# Mutating a minibinder against a DUF1330 protein

The target is a DUF1330 domain-containing protein from Rhodobacterales, possibly just one domain of it: MIYAIAKMSVKNPEALAQYRDVAGAALEKHGGKVATATGEFTALEGEPEMPNMAALLSFPDKEAAMAWINDPDIADVHDLRRRGGESSILLLG

The starting design is a 64-residue minibinder: LSAYARKFLRAARRELPGSEEGRRIVAVALKYAGDPEMVRILMSAIREVARRRGLERRLERALQ

The predicted pose of the binder on its target:
Amino acid sequence: MIYAIAKMSVKNPEALAQYRDVAGAALEKHGGKVATATGEFTALEGEPEMPNMAALLSFPDKEAAMAWINDPDIADVHDLRRRGGESSILLLG
Amino acid sequence: LSAYARKFLRAARRELPGSEEGRRIVAVALKYAGDPEMVRILMSAIREVARRRGLERRLERALQ
Repeated sequence: MIYAIAKMSVKNPEALAQYRDVAGAALEKHGGKVATATGEFTALEGEPEMPNMAALLSFPDKEAAMAWINDPDIADVHDLRRRGGESSILLLG
Repeated sequence: LSAYARKFLRAARRELPGSEEGRRIVAVALKYAGDPEMVRILMSAIREVARRRGLERRLERALQ
């Protein structure tokens, strides 16, 4: 099992809402899950950049995460996320 | 929708009247009131808008 850190600064709340309606199914197609997500943060050390939201994603393996991000059949879901705001996803591995 | 989140969104709607960005975020948060995580995310975005516009203290006073 491998994890990714997703962060967003919201620019388009309508697109974000639409993304959240379909994101779970798109992840599930590749064995992915949202392990946790939050809009509230506490800095424990240093001065981390504070997004509006962050999520911890899980995948069975790296190949599943790569298949998820590159799947043309869910490109619209990824486009919704990117229109929702400034988004980054860092796979830990 | 928690009581605090409702109070927050009403206060934000009153205190950010000149911000289209703020109004849009509040409207979507109210539309998706049945999704607590979405509301929490959008409340964070509202606080950032308030901070950028110098209205954060005004919003905080409205919540007391």

The binder's second helix lies against the target's helical residues Pro13, Glu14 and Ala17. Its third helix reaches from target Leu16 and Arg20 across to Val10, Ala37, Glu40, Asn52 and Met53.

Each step mutates the running best binder. All structures and binding outcomes here come from computation, and none has been measured.

## Step 1: serine in place of Glu48

Glu48, on helix 3, hydrogen-bonds to target Asn52. What does a shorter, neutral side chain do?

Result: Computed binding goes up, and Ser48 joins the running best. It keeps the hydrogen bond, perhaps with less flexibility to give up on binding.

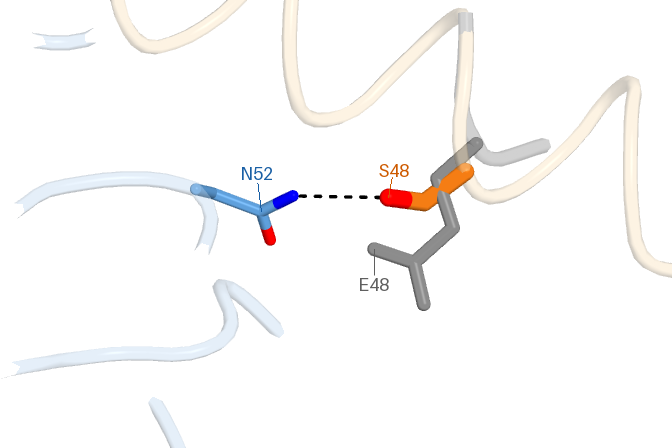
Serine (orange) in place of Glu48 (gray), beside target Asn52 (blue). These views use one predicted model apiece and draw its polar contacts as dashes; the text follows the consensus of the predictions, so the two can differ.

## Step 2: leucine in place of Met38

Met38, on helix 3, nestles against target Leu16, Ala17 and Arg20. Can leucine stand in?

Result: Computed binding falls sharply, and the binder cannot be placed reliably. Branched leucine may fit this design less easily than flexible methionine.

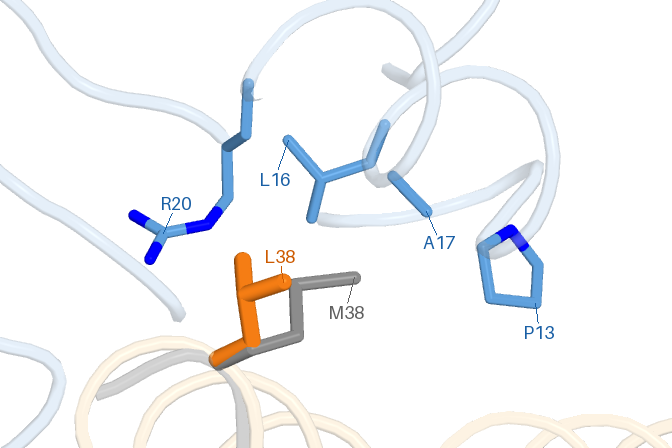
Leucine in place of Met38, overlaid on the earlier pose near target Leu16, Ala17 and Arg20.

## Step 3: arginine in place of Tyr32

Tyr32, on helix 2, rests against target Ala17. How does a positive charge fare here?

Result: The variant is predicted to bind more tightly and becomes the running best. Arg32 still touches Ala17, hydrogen-bonds to its backbone and forms a salt bridge with target Asp21. These added polar contacts probably explain the gain.

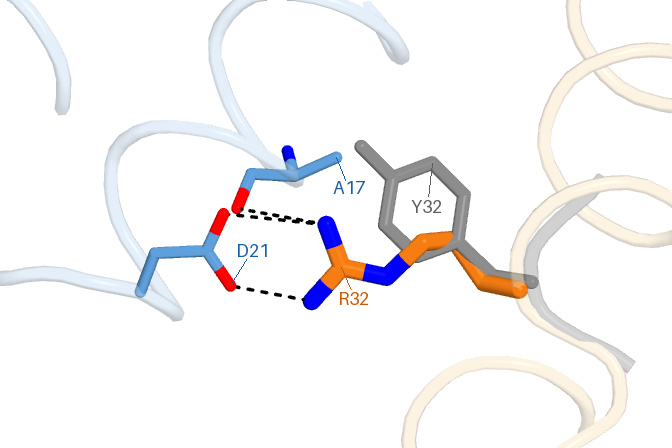
Arginine in place of Tyr32, with target Ala17 and Asp21.

## Step 4: tryptophan in place of Ala45

Ala45, on helix 3, touches target Val10. What happens with a much larger hydrophobic group?

Result: Computed binding drops steeply, leaving no dependable model of the complex. There is probably too little room for the rings.

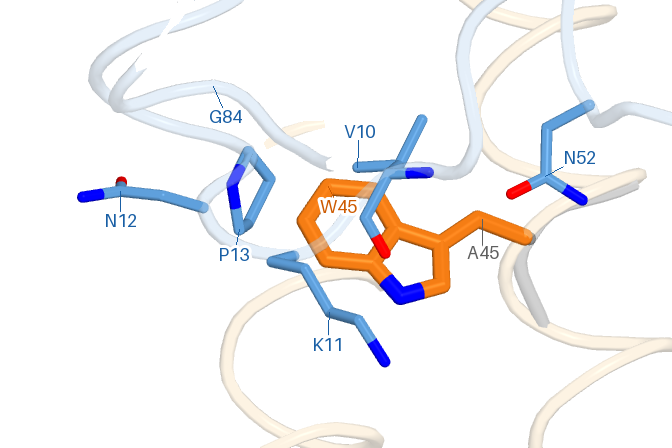
Tryptophan in place of Ala45, overlaid on the earlier pose near target Val10, Lys11 and Asn52.

## Step 5: asparagine in place of Asp35

Asp35, in the loop between helices 2 and 3, lies against target Arg20 and forms a salt bridge with it. Does the charge matter?

Result: This variant is predicted to bind more weakly. Asn35 makes no lasting target contact, and binder Arg32 loses its hydrogen bond to target Ala17. With size nearly unchanged, the missing charge is the likely cause.

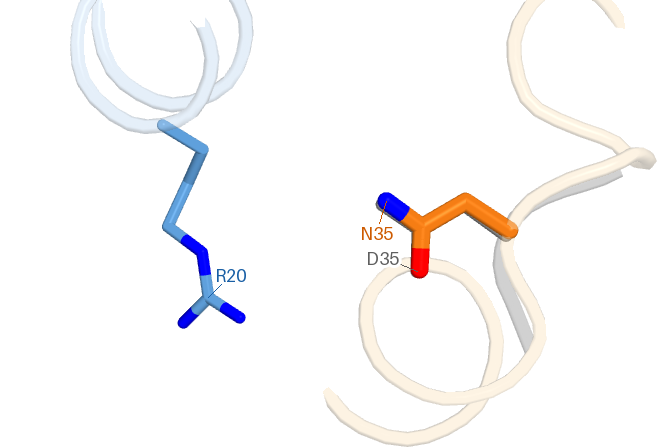
Asparagine in place of Asp35, with target Arg20.

## Step 6: arginine in place of Ala45

Ala45 meets target Val10 with just a methyl group. What about a long, flexible side chain?

Result: Much weaker binding is predicted, with no clear placement of the binder. Arginine and tryptophan are both large, which points to crowding.

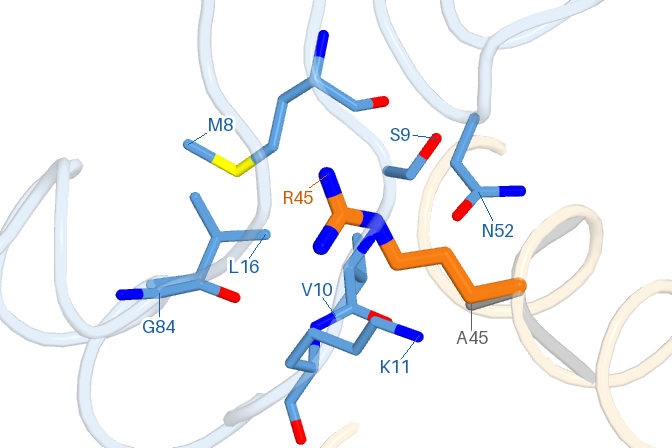
Arginine in place of Ala45, overlaid on the earlier pose near target Val10, Leu16 and Asn52.

## Step 7: leucine in place of Val28

Val28, on helix 2, sits against target Pro13 and Glu14. What difference does an extra carbon make?

Result: Computed binding goes down a long way. Leu28 touches the same residues, but binder Arg24 loses contact with Pro13. Leucine may nudge the helices apart, though the contacts hardly explain so large a drop.

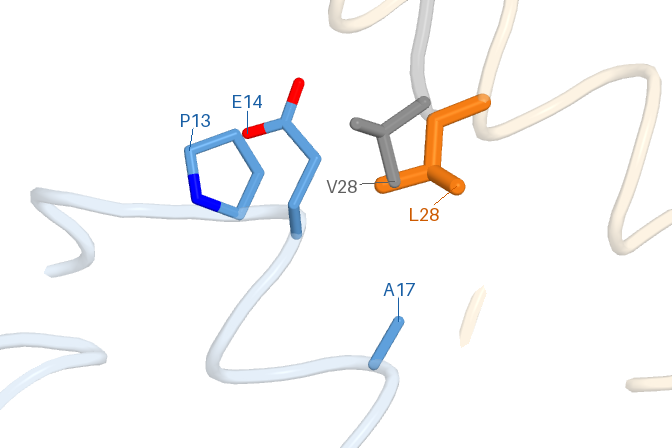
Leucine in place of Val28, with target Pro13, Glu14 and Ala17.

## Step 8: asparagine in place of Glu37, glutamine in place of Ser44

On helix 3, Glu37 touches target Arg20 and hydrogen-bonds to the backbone of target Thr38, while Ser44 hydrogen-bonds to target Asn52. How do two amides compare?

Result: The variant is predicted to bind far more weakly. Asn37 only grazes Arg20, and Gln44 leaves Asn52 for target Gly39 and Glu40, bonding to the Gly39 backbone. Either mutation could be responsible.

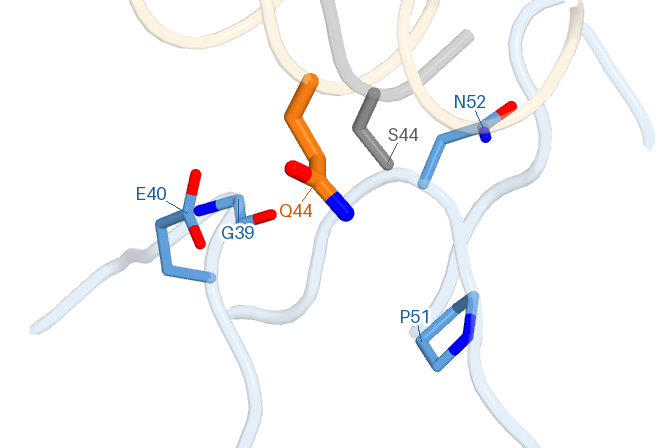
Glutamine in place of Ser44, with target Gly39, Glu40 and Asn52.

## Step 9: proline in place of Arg32, glutamate in place of Asp35

Arg32 and Asp35 form salt bridges with target Asp21 and Arg20, respectively. What if both change?

Result: Computed binding plunges, and the binder's position becomes uncertain. Proline cannot form a salt bridge and may distort helix 2, but the longer acid could also contribute.

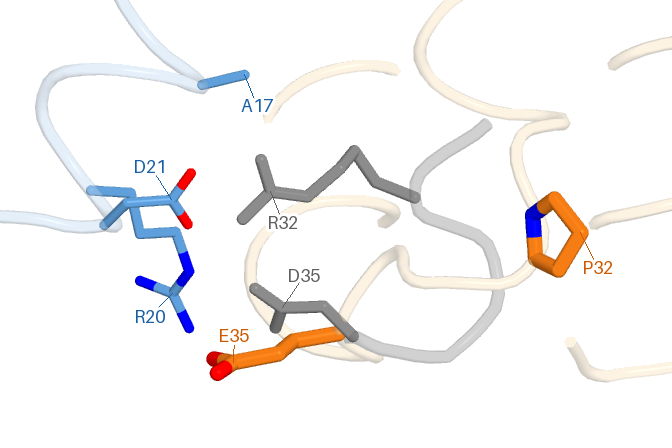
Proline in place of Arg32 and glutamate in place of Asp35, overlaid on the earlier pose near target Ala17, Arg20 and Asp21.

## Step 10: aspartate in place of Glu37

Glu37 reaches both Arg20 and the Thr38 backbone on the target. Does the acid's length matter?

Result: Computed binding is about the same, so the running best keeps Glu37. Asp37 gives up the Thr38 bond and forms a salt bridge with Arg20, possibly an even trade.

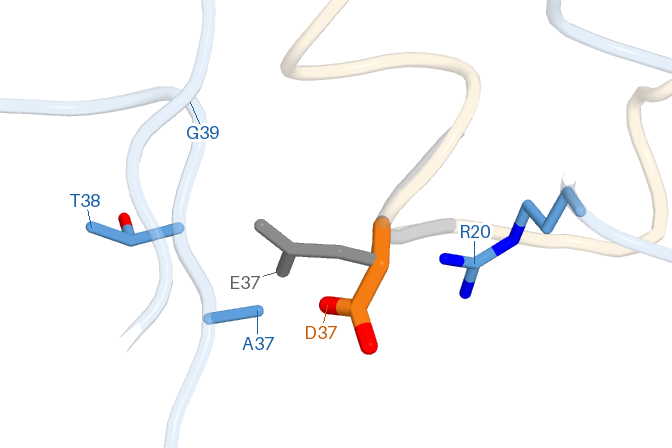
Aspartate in place of Glu37, with target Arg20 and Thr38.

## Step 11: valine in place of Arg24

Arg24, on helix 2, hydrogen-bonds to target Asn12, touches Pro13 and pairs with the charge of Glu14. Can a compact hydrophobic residue serve?

Result: Predicted binding is far weaker, and no trustworthy arrangement emerges. Valine can make neither polar interaction, which likely accounts for the loss.

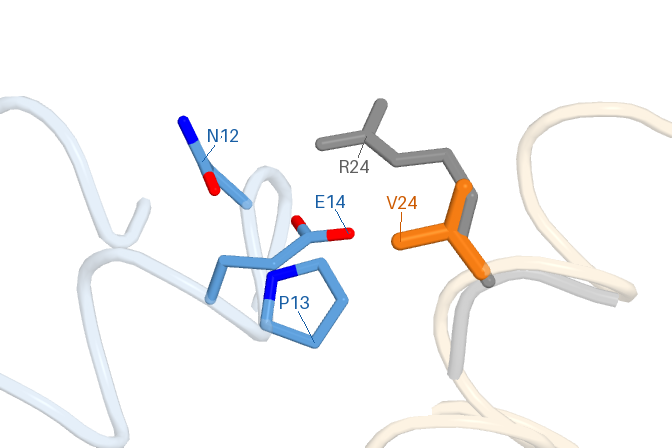
Valine in place of Arg24, overlaid on the earlier pose near target Asn12, Pro13 and Glu14.

## Step 12: lysine in place of Glu37, arginine in place of Ile41

Glu37 lies beside target Arg20, and Ile41, one turn along helix 3, touches target Met53. What do two positive charges do?

Result: Computed binding goes down heavily, with the complex left ill-defined. Lysine may repel Arg20, or arginine may bury a charge against Met53. This step cannot separate the two.

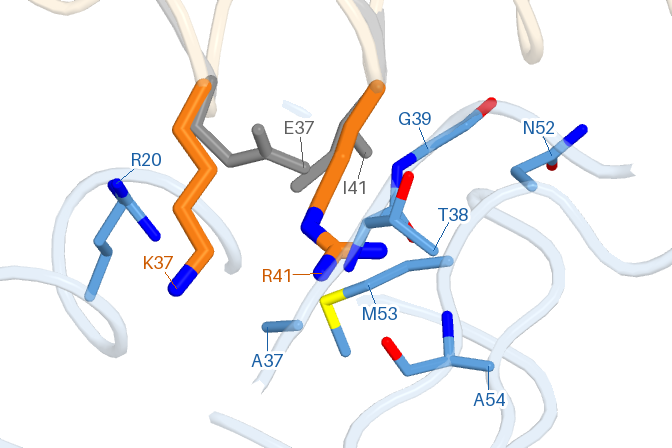
Lysine in place of Glu37 and arginine in place of Ile41, overlaid on the earlier pose near target Arg20, Thr38 and Met53.

## Step 13: leucine in place of Met38, alongside Arg32

Met38 still contacts target Leu16, Ala17 and Arg20. How does leucine fare now that the binder carries Arg32?

Result: Computed binding is essentially unchanged, and Met38 stays. Leu38 touches the same residues. Binder Glu37 gains contact with target Ala37, while binder Asp35 sits less snugly against Arg20. Only position 32 differs from step 2, so Arg32 may anchor the binder enough to accommodate leucine.

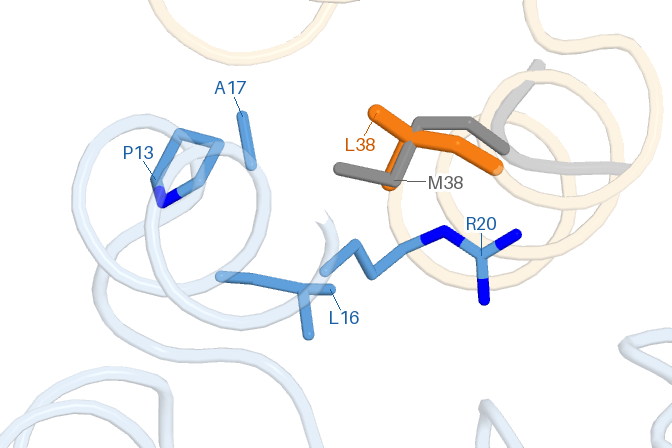
Leucine in place of Met38, with target Leu16, Ala17 and Arg20.

## Step 14: lysine in place of Ile41

Ile41 leans on target Met53. Can lysine's long carbon chain do that job?

Result: The variant is predicted to bind much more weakly, with no convincing bound arrangement. This hydrophobic spot probably accepts a charge poorly.

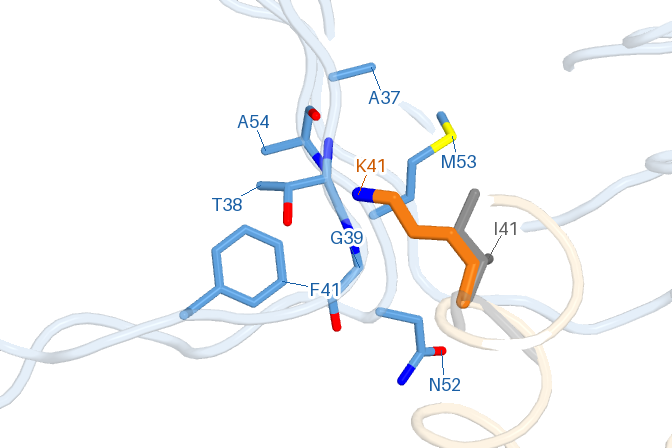
Lysine in place of Ile41, overlaid on the earlier pose near target Ala37, Asn52 and Met53.

## Step 15: arginine in place of Val28

Val28 touches target Pro13 and the acidic Glu14. How does a basic residue do here?

Result: Computed binding falls a great deal, and the binder has no reliable placement. Arginine's bulk may outweigh any attraction to Glu14.

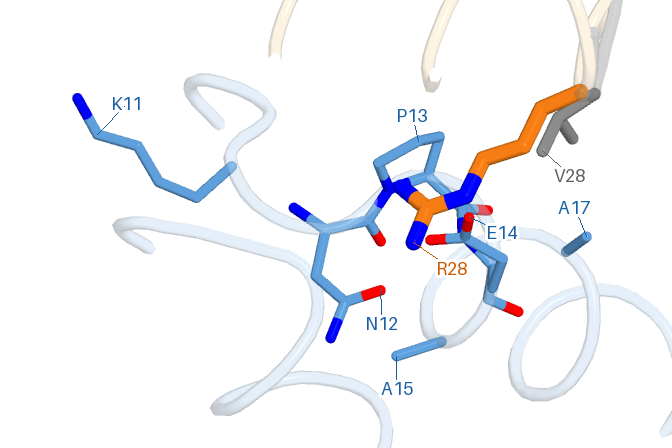
Arginine in place of Val28, overlaid on the earlier pose near target Pro13, Glu14 and Ala17.

## Step 16: histidine in place of Val28

Would a flat, polar ring suit Val28's spot against target Pro13 and Glu14?

Result: Far weaker binding is predicted, and the geometry is uncertain. All three replacements for Val28 are larger than valine, suggesting a tight space.

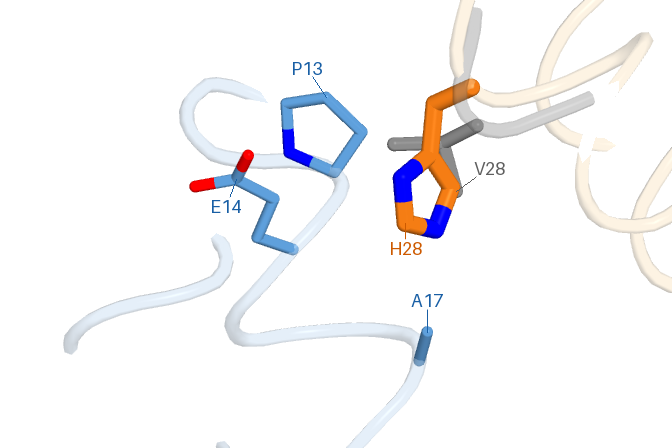
Histidine in place of Val28, with target Pro13, Glu14 and Ala17.

## Step 17: lysine in place of Arg40, phenylalanine in place of Ile41

On helix 3, Arg40 touches target Glu40, and Ile41 touches target Met53. What happens when each keeps its character but changes shape?

Result: Computed binding goes down. Phe41 reaches target Leu16 and Arg20 as well as Met53, but Lys40 has no stable partner. Binder Ser44 shifts its hydrogen bond from target Asn52 to the Gly39 backbone. The ring may displace the helix, though neither mutation is tested alone.

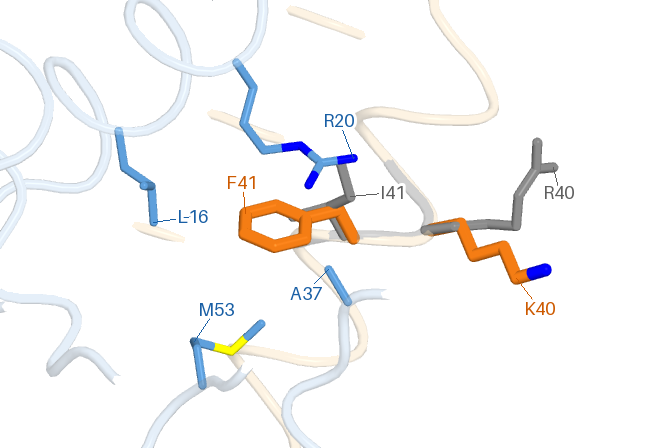
Lysine in place of Arg40 and phenylalanine in place of Ile41, with the old binder overlaid on the new pose near target Leu16, Arg20 and Met53.

## Step 18: leucine in place of Glu37, glutamine in place of Arg40

Glu37 contacts target Arg20 and Thr38, while Arg40 rests on target Glu40. What if both become neutral?

Result: Computed binding goes up, and both mutations enter the running best. Leu37 lies against target Arg20, Ala37 and Thr38. Gln40 hydrogen-bonds to target Thr38, Glu40 and the Gly39 backbone, while binder Asp35 loses some contact with Arg20. The gain could come from leucine's fit, glutamine's bonds or both.

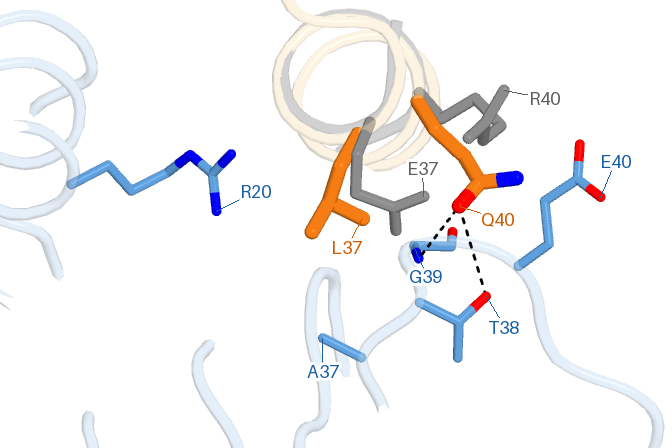
Leucine in place of Glu37 and glutamine in place of Arg40, with target Arg20, Ala37, Thr38, Gly39 and Glu40.

## The best design overall

The design from step 18 carries Arg32, Leu37, Gln40 and Ser48. It is predicted to bind far more tightly than the start, with a confidently modelled interface.

Its sequence: LSAYARKFLRAARRELPGSEEGRRIVAVALKRAGDPLMVQILMSAIRSVARRRGLERRLERALQ

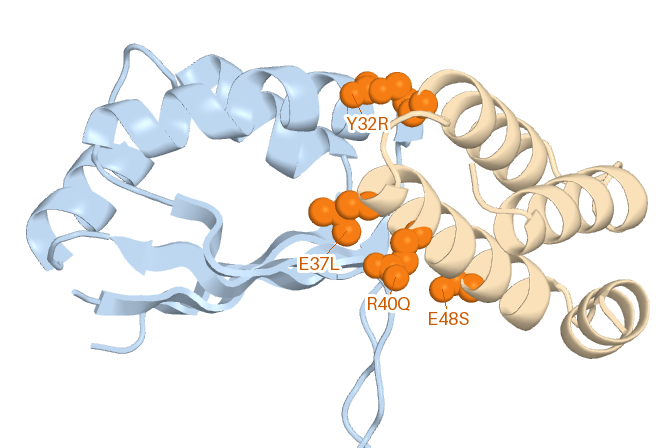
The final complex, with the target pale blue, the binder pale orange and the mutated side chains as orange spheres.

## What this target wants from a binder

Along helix 2 and the following loop, the predictions favor complementary charges: binder Arg24, Arg32 and Asp35 opposite target Glu14, Asp21 and Arg20. Among them, the binder's hydrophobic Ile25 and compact Val28 cover target Pro13.

On helix 3, they favor hydrophobic Met38 against target Leu16 and Ala17, Ile41 against target Met53, and tiny Ala45 against target Val10. Leucine at 38 is tolerated with Arg32 but not with Tyr32. The small polar Ser44 and Ser48 suit target Asn52, and the neutral Leu37 and Gln40 are favored as a pair beside target Ala37 to Glu40.

The predictions argue against extra bulk at binder positions 28 and 45, a positive charge at 41, and removing the charges at 24, 32 or 35.